Designing an antibody Fv against bacterial ApaG

Target, ApaG: MHTTDSQPSARPDTPPDIEVIAVPTFLAQHSDVTQNRFVFAYSITLHNRGHEAARLLERHWIITHADGQTEVVRGPGVVGEQPLLEPGASYTYSSGAVIPTPVGTMHGDYLFVRANGERFTVPIPSFTLSIPRVLH

Starting Fv, each chain numbered sequentially: VH: QVHLEESGGGLVKPGGSLRLSCVASGFTIDDYEMSWIRQAPGKGLEWLSYINGRLGLKSNADSMKGRFTISRDNARSSLYLQVHSLRVEDTAVYYCARGPYEQLNFGGPLDHWGQGTLVTVSS VL: QSALTQPPSASGTPGQRVTISCSGSSSNLDIDHIHWYQQLPGTAPKLLIYSNSNRPSGVPDRFSGSRSGTSASLAISGLRSEDEADYYCAAWVVGELGYVFGTGTKVTVL

Folding the sequences together gives this model.
């Protein structure tokens, strides 16, 4: 059981403690194709698979339009909250994006903090914002 | 100190128009979501209109289709609601309210409200 | 169409606990973030609870909120005469980019 050399940690190879699931939806009734305004909602589920509580502090989004231009958004919390995720808990919120192209992508990360003050980032897997079909 | 002050209410005949104003102080109005809400005498709260400054989004309740237009003037720290084709049932106290600081978000609690301005529609 | 239903009234004596329900259709409502507003007689509404259970600064801890399924609840412990007011729940409607307010509950302190 005891080793003079502690067992090497494989923590960097371990899946993130917080799972992120994103589901986008095109909001046709709030979009205006003639003015190149394409509005999307996205639902984010955060699931704490870890054994320790963590509080979401900041969000960081990178939004890429079909023309290759990018927007960067940073800010505290999500939808006016900095939720505390207990072990095994899930938290879901909805927000939105407006892009000038009918297709784009989003990715980024969240900054979390544990009770002991340790900060860590959780990647947001890339997902596509797309209208259901190309409009003329 | 965050403060919201509505004005522009009054007595108006059916079919008339009004422009309601809401002057904001203590914060930058275009950094926050803003809404208009009304309350008819003895009735509950009814959301009317929403504007998200950073995303450039506007929306109205379906029941207000084509009659109400939200806008803002950031230089004057002011939110407006243009109301047209007024009806007796539009008689209410009209409130402006501030949503949370937003960036790429929409939605959230309305954390500050003005004291309201009364609109009376009567022949 | 989306709606949030509350009981029209609730009552209690000073010191009692009063609970108000808020029930809604779950179609496009953001039921994970129910907000509560207090409206004292003759005044504007005031944010009391946000996102189900969070208290803004200045709101006493005798006000608490919770959610289970499609229903949210506001509880007032240690009821006081100054709690006599109308209470409204509200939720964001993502597809319509707007709010739905509950039908409202008048709390009477006996």
């Amino acid at each position: 059981m005891h080793t003079t050399d502690s067992q090497p940690s494989a923590r960097p190879d371990t899946p993130p403690d917080i799972e992120v699931i994103a589901v986008p939806t095109f909001l046709a009734q709030h979009s205006d194709v003639t003015q190149n305004r394409f509005v999307f909602a996205y639902s984010i589920t955060l699931h704490n698979r870890g054994h320790e509580a963590a509080r979401l502090l900041e969000r960081h989004w990178i939004i890429t339009h079909a023309d290759g231009q990018t927007e960067v958004v940073r800010g505290p919390g999500v939808v006016g909250e900095q939720p505390l995720l207990e072990p095994g808990a899930s938290y879901t919120y909805s927000s939105g994006a407006v892009i000038p192209t009918p297709v784009g992508t989003m990715h980024g990360d969240y900054l979390f903090v544990r009770a002991n003050g340790e900060r860590f980032t959780v990647p947001i897997p890339s997902f596509t914002l797309s209208i259901p079909r190309v409009l003329h | 100190q965050v403060h919201l002050e509505e004005s522009g209410g009054g007595l108006v005949k059916p079919g008339g128009s009004l422009r309601l104003s809401c002057v904001a102080s203590g914060f930058t109005i275009d950094d926050y979501e803003m809404s208009w809400i009304r309350q008819a005498p003895g009735k509950g709260l009814e959301w009317l209109s929403y504007i998200n400054g950073r995303l450039g989004l506007k929306s109205n309740a379906d029941s207000m289709k084509g009659r109400f237009t939200i806008s803002r003037d950031n230089a004057r720290s002011s939110l407006y609601l243009q109301v047209h084709s007024l009806r007796v049932e539009d008689t209410a106290v009209y409130y402006c309210a501030r949503g949370p600081y937003e960036q790429l978000n929409f939605g959230g609690p309305l954390d500050h409200w003005g004291q309201g301005t009364l609109v009376t529609v009567s022949s | 169409q989306s709606a949030l239903t509350q009981p029209p009234s609730a009552s209690g004596t000073p010191g009692q606990r009063v609970t108000i329900s808020c029930s809604g259709s779950s179609s496009n409502l953001d039921i994970d973030h129910i907000h509560w507003y207090q409206q004292l007689p003759g005044t504007a509404p005031k944010l009391l609870i946000y996102s189900n259970s969070n208290r803004p600064s200045g709101v006493p801890d005798r006000f608490s909120g919770s959610r289970s399924g499609t229903s949210a609840s506001l509880a007032i412990s240690g009821l006081r005469s100054e709690d006599e007011a109308d209470y409204y729940c509200a939720a964001w409607v993502v597809g319509e980019l707007g709010y739905v307010f509950g039908t409202g509950t008048k709390v009477t302190v006996l």

All structures and outcomes here were computed, and none was tested by experiment.

Round 1. Heavy F106→Y / light L97→W likely disfavored complex formation, and strongly. In CDR-H3, F106 had rested on target strand residues S95 and G96, while L97 in CDR-L3 had touched target H30. The variant could not be placed reliably, so neither the added hydroxyl nor the bulkier ring could be singled out.

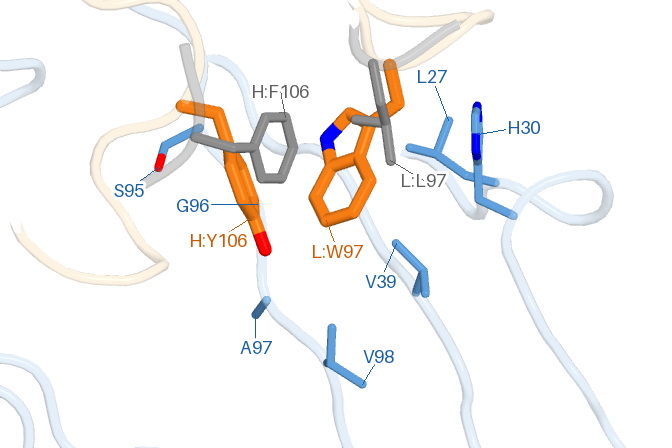
Heavy F106→Y / light L97→W near target H30, S95 and G96, with old side chains gray, new ones orange and the target blue. Only one of the repeated predictions is pictured each time, with dashes for its possible hydrogen bonds; the text follows the consensus of the predictions, so the two can differ.

Round 2. Introducing heavy F106→W / light G95→Y was predicted to raise binding, and this became the running best. W106 kept its backbone hydrogen bond to target S95 and extended onto L27, V39 and A41. Light Y95, in CDR-L3, retained backbone bonds to the target helix at Q29 and H30 and added packing on T25 and L27. Both rings plausibly buried more nonpolar surface.

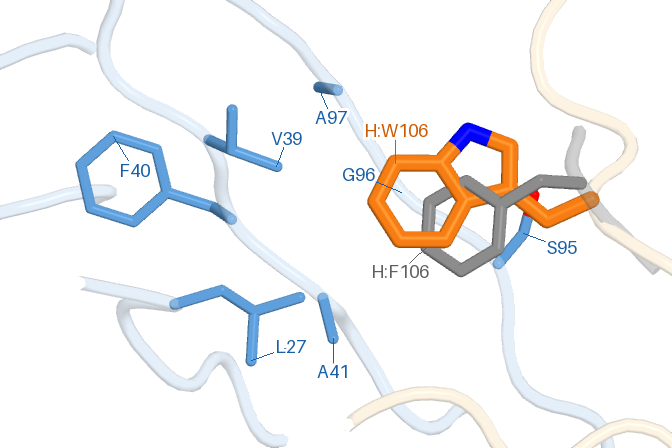
Heavy F106→W beside target L27, V39, A41 and G96.

Round 3. Heavy L55→G / light L97→K was expected to weaken binding greatly. Glycine removed the CDR-H2 side chain covering target V98, and lysine put a charge where leucine had met target H30. No dependable pose emerged, and either change could have been responsible.

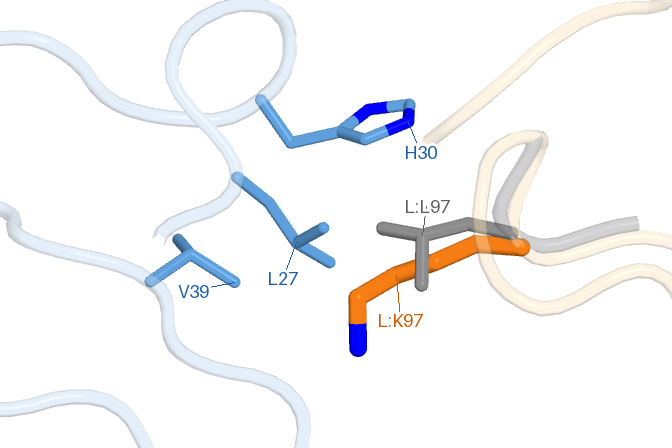
Light L97→K overlaid on the earlier pose, near target L27, H30 and V39.

Round 4. Carrying heavy L104→H / light H33→M, the binder formed a predicted interaction that roughly matched the running best, which was retained. In CDR-H3, histidine gave up leucine's packing on target W61 and A97 but hydrogen-bonded to E71. In CDR-L1, methionine exchanged a bond to the target T92 backbone for packing on Y93. These trades may have cancelled.

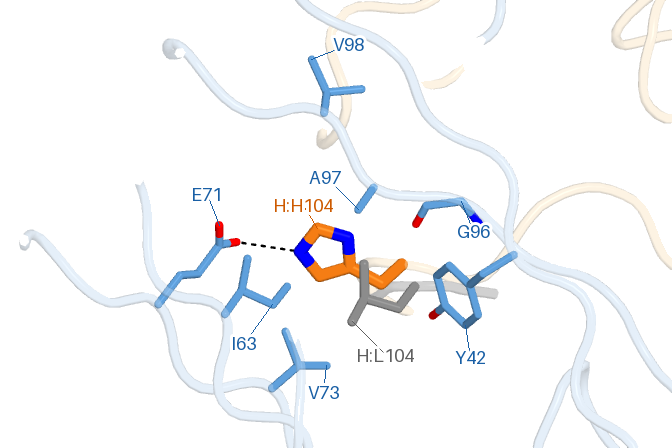
Heavy L104→H among target I63, E71 and V73.

Round 5. Heavy L104→V / light Y95→I likely left complex formation about the same, and was not adopted. Valine left the hydrophobic patch around target W61 for V78 and V79. Isoleucine lost the ring's packing on target T25 and L27 but kept the backbone bonds. New contacts from heavy N105 and W106 perhaps compensated.

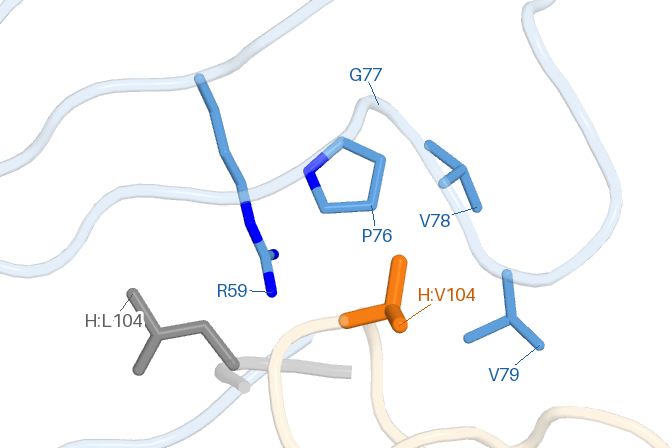
Heavy L104→V near target R59, V78 and V79, with the old binder overlaid on the new pose.

Round 6. Introducing heavy G56→F / heavy L104→D / light D32→T was predicted to raise binding, and all three were carried forward. F56 in CDR-H2 added packing to an existing backbone bond with target R37. D104 traded much of leucine's hydrophobic contact for a salt bridge to target R59. Light T32 in CDR-L1 settled against target S94, whereas aspartate had only grazed T92. Charge pairing plausibly helped, but its share was not isolated.

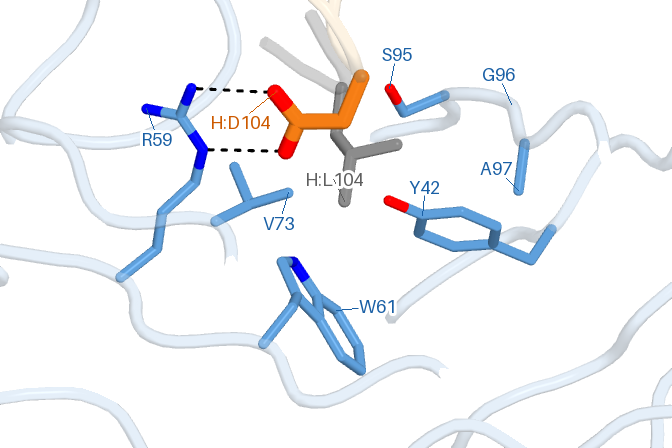
Heavy L104→D beside target R59, W61 and V73.

Round 7. Heavy D104→L / light T32→I / light Y95→N was expected to weaken binding. The pose shifted, and leucine regained the target W61 patch at the cost of the R59 salt bridge. Light I32 lay against target T92 and Y93 instead of S94, while light N95 lost target T25, L27 and Q29. The restored hydrophobic packing apparently could not offset these losses.

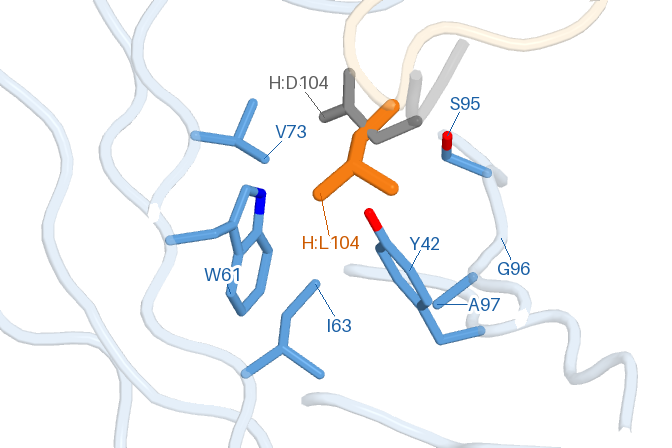
Heavy D104→L among target W61, I63, V73 and A97.

Round 8. Carrying heavy L57→T / light L97→Y, the binder formed a predicted interaction far weaker than that of the running best. The leucines had covered target V98, from CDR-H2, and target H30. Neither replacement held a stable contact, and the binder moved. Threonine may have been too small and polar, or tyrosine too bulky.

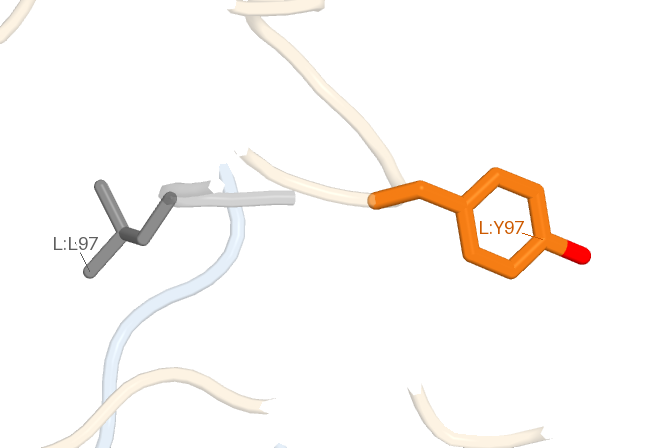
Light L97→Y, with the old binder overlaid on the new pose and no target residue near enough to draw.

Round 9. Heavy Q103→Y / heavy N105→E / heavy W106→H likely disfavored complex formation by a wide margin. Within CDR-H3, Y103 lost glutamine's hydrogen bond to target E71, and H106 left the target V39 and G96–V98 surface for R59, V78 and V79. In the shifted pose, E105 paired with target R59 while heavy E102 lost that partner, so the new salt bridge merely replaced another.

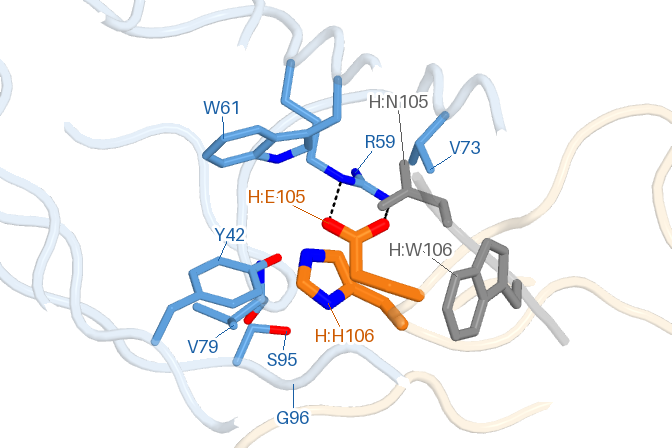
Heavy N105→E / heavy W106→H near target Y42, R59 and V79, with the old binder overlaid on the new pose.

Round 10. Introducing heavy N105→V / heavy W106→L / light S51→T was predicted to lower binding sharply. V105 still touched target V79, but L106 kept only G96 from tryptophan's broad footprint. In CDR-L2, threonine lost serine's hydrogen bond to the target V79 backbone. The pose moved again, suggesting that the large ring had served as an anchor.

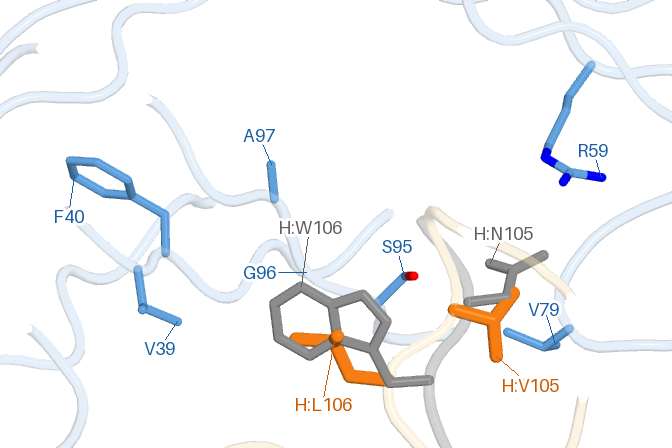
Heavy N105→V / heavy W106→L near target V39, V79 and G96.

Round 11. Heavy L55→I / light E96→K was expected to weaken binding. Isoleucine scarcely reached target V98, and neighboring heavy F56 lost target R37, hinting that branching near the backbone fitted poorly. The CDR-L3 charge reversal involved only glancing contacts with the target helix, which said little about its effect.

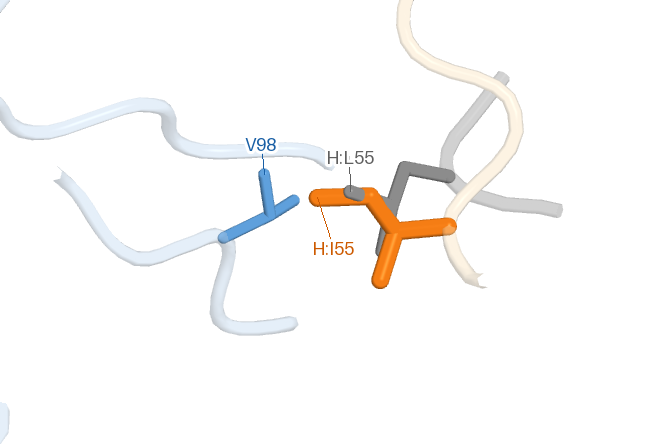
Heavy L55→I beside target V98.

Round 12. Carrying heavy L55→V / heavy D104→K, the binder formed a predicted interaction much weaker than that of the running best. Valine still packed on target V98. Lysine, however, lost the salt bridge to target R59 and the backbone bond to S95, and heavy Q103 also disengaged. Repulsion between lysine and arginine was a plausible contributor.

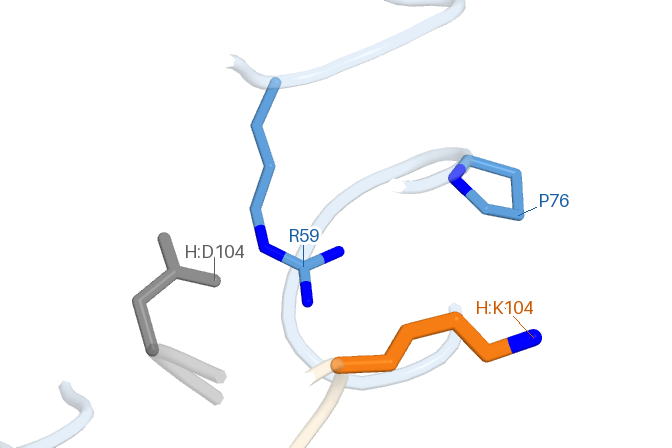
Heavy D104→K near target R59 and P76, with the old binder overlaid on the new pose.

Round 13. Heavy L55→Y / light Y95→V likely disfavored complex formation. Y55 kept target V98 and hydrogen-bonded to E71, but heavy Q103 lost its own bond to E71 and heavy F56 released target R37. Light V95 kept its backbone bonds while giving up target T25 and L27. Isoleucine had shed that packing without a net penalty in round 5, so this loss alone was an uncertain explanation.

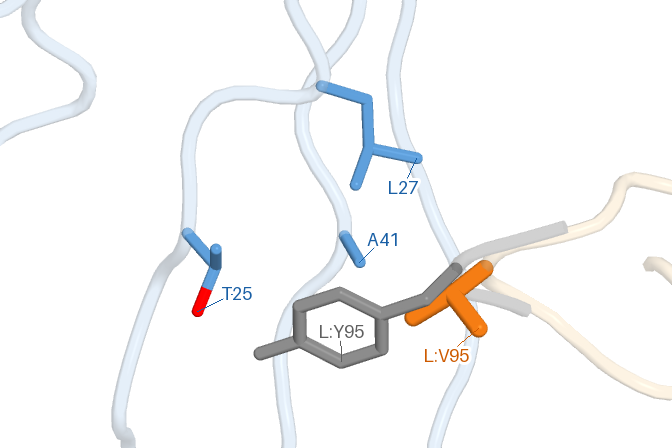
Light Y95→V near target T25, L27 and A41.

Round 14. Introducing heavy E102→D / light V94→F was predicted to raise binding, giving a new running best. The shorter CDR-H3 acid kept its salt bridge to target R59, while heavy D104 gained a hydrogen bond to target Y42 and heavy N105 bonded to R59 and the V79 backbone. In CDR-L3, phenylalanine extended valine's packing on target A41, S94 and S95 to G96, although light Y95 lost contact with T25 and L27. A better-connected polar network, wider ring coverage or both may have helped.

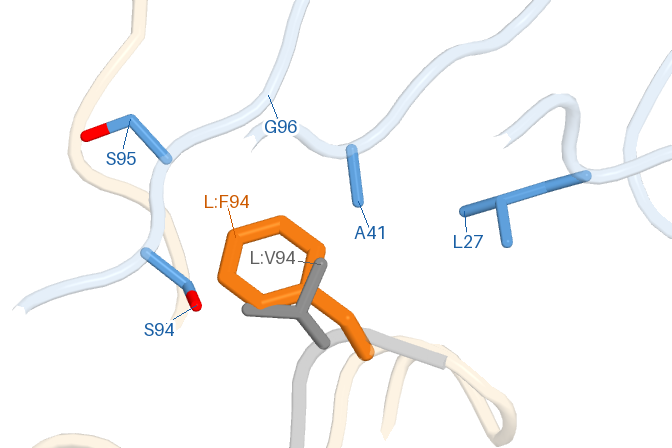
Light V94→F against target A41, S94, S95 and G96.

The best design overall combined the substitutions of rounds 2, 6 and 14, and was predicted to bind far better than the start, with a confidently modelled interface: VH: QVHLEESGGGLVKPGGSLRLSCVASGFTIDDYEMSWIRQAPGKGLEWLSYINGRLFLKSNADSMKGRFTISRDNARSSLYLQVHSLRVEDTAVYYCARGPYDQDNWGGPLDHWGQGTLVTVSS VL: QSALTQPPSASGTPGQRVTISCSGSSSNLDITHIHWYQQLPGTAPKLLIYSNSNRPSGVPDRFSGSRSGTSASLAISGLRSEDEADYYCAAWVFYELGYVFGTGTKVTVL

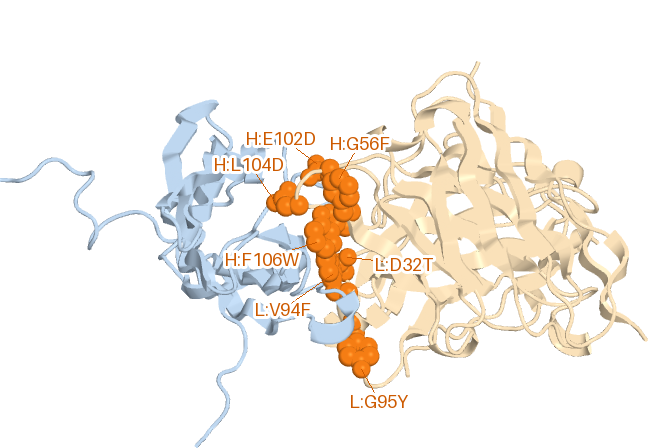
The final complex, with the target pale blue, the binder pale orange and the changed side chains as orange spheres.

The predictions favored large aromatics, heavy W106 and light F94, over the target strand surface around V39, A41 and S94–V98, where small side chains probably left room for rings. They favored short acids at heavy 102 and 104 facing target R59, supported by hydrogen bonds from heavy Q103 and N105. Around the edges, they favored heavy F56 on target R37, light S51 at the V79 backbone, and light Y95, whose lasting contacts with Q29 and H30 ran through its backbone.

Leucine was the preferred side chain at heavy 55 and 57, against target V98, and at light 97, against H30, since every variant replacing one fared worse. The predictions also argued against a positive charge at heavy 104 or a smaller side chain at heavy 106. Because substitutions always came in groups, each of these preferences remained an inference.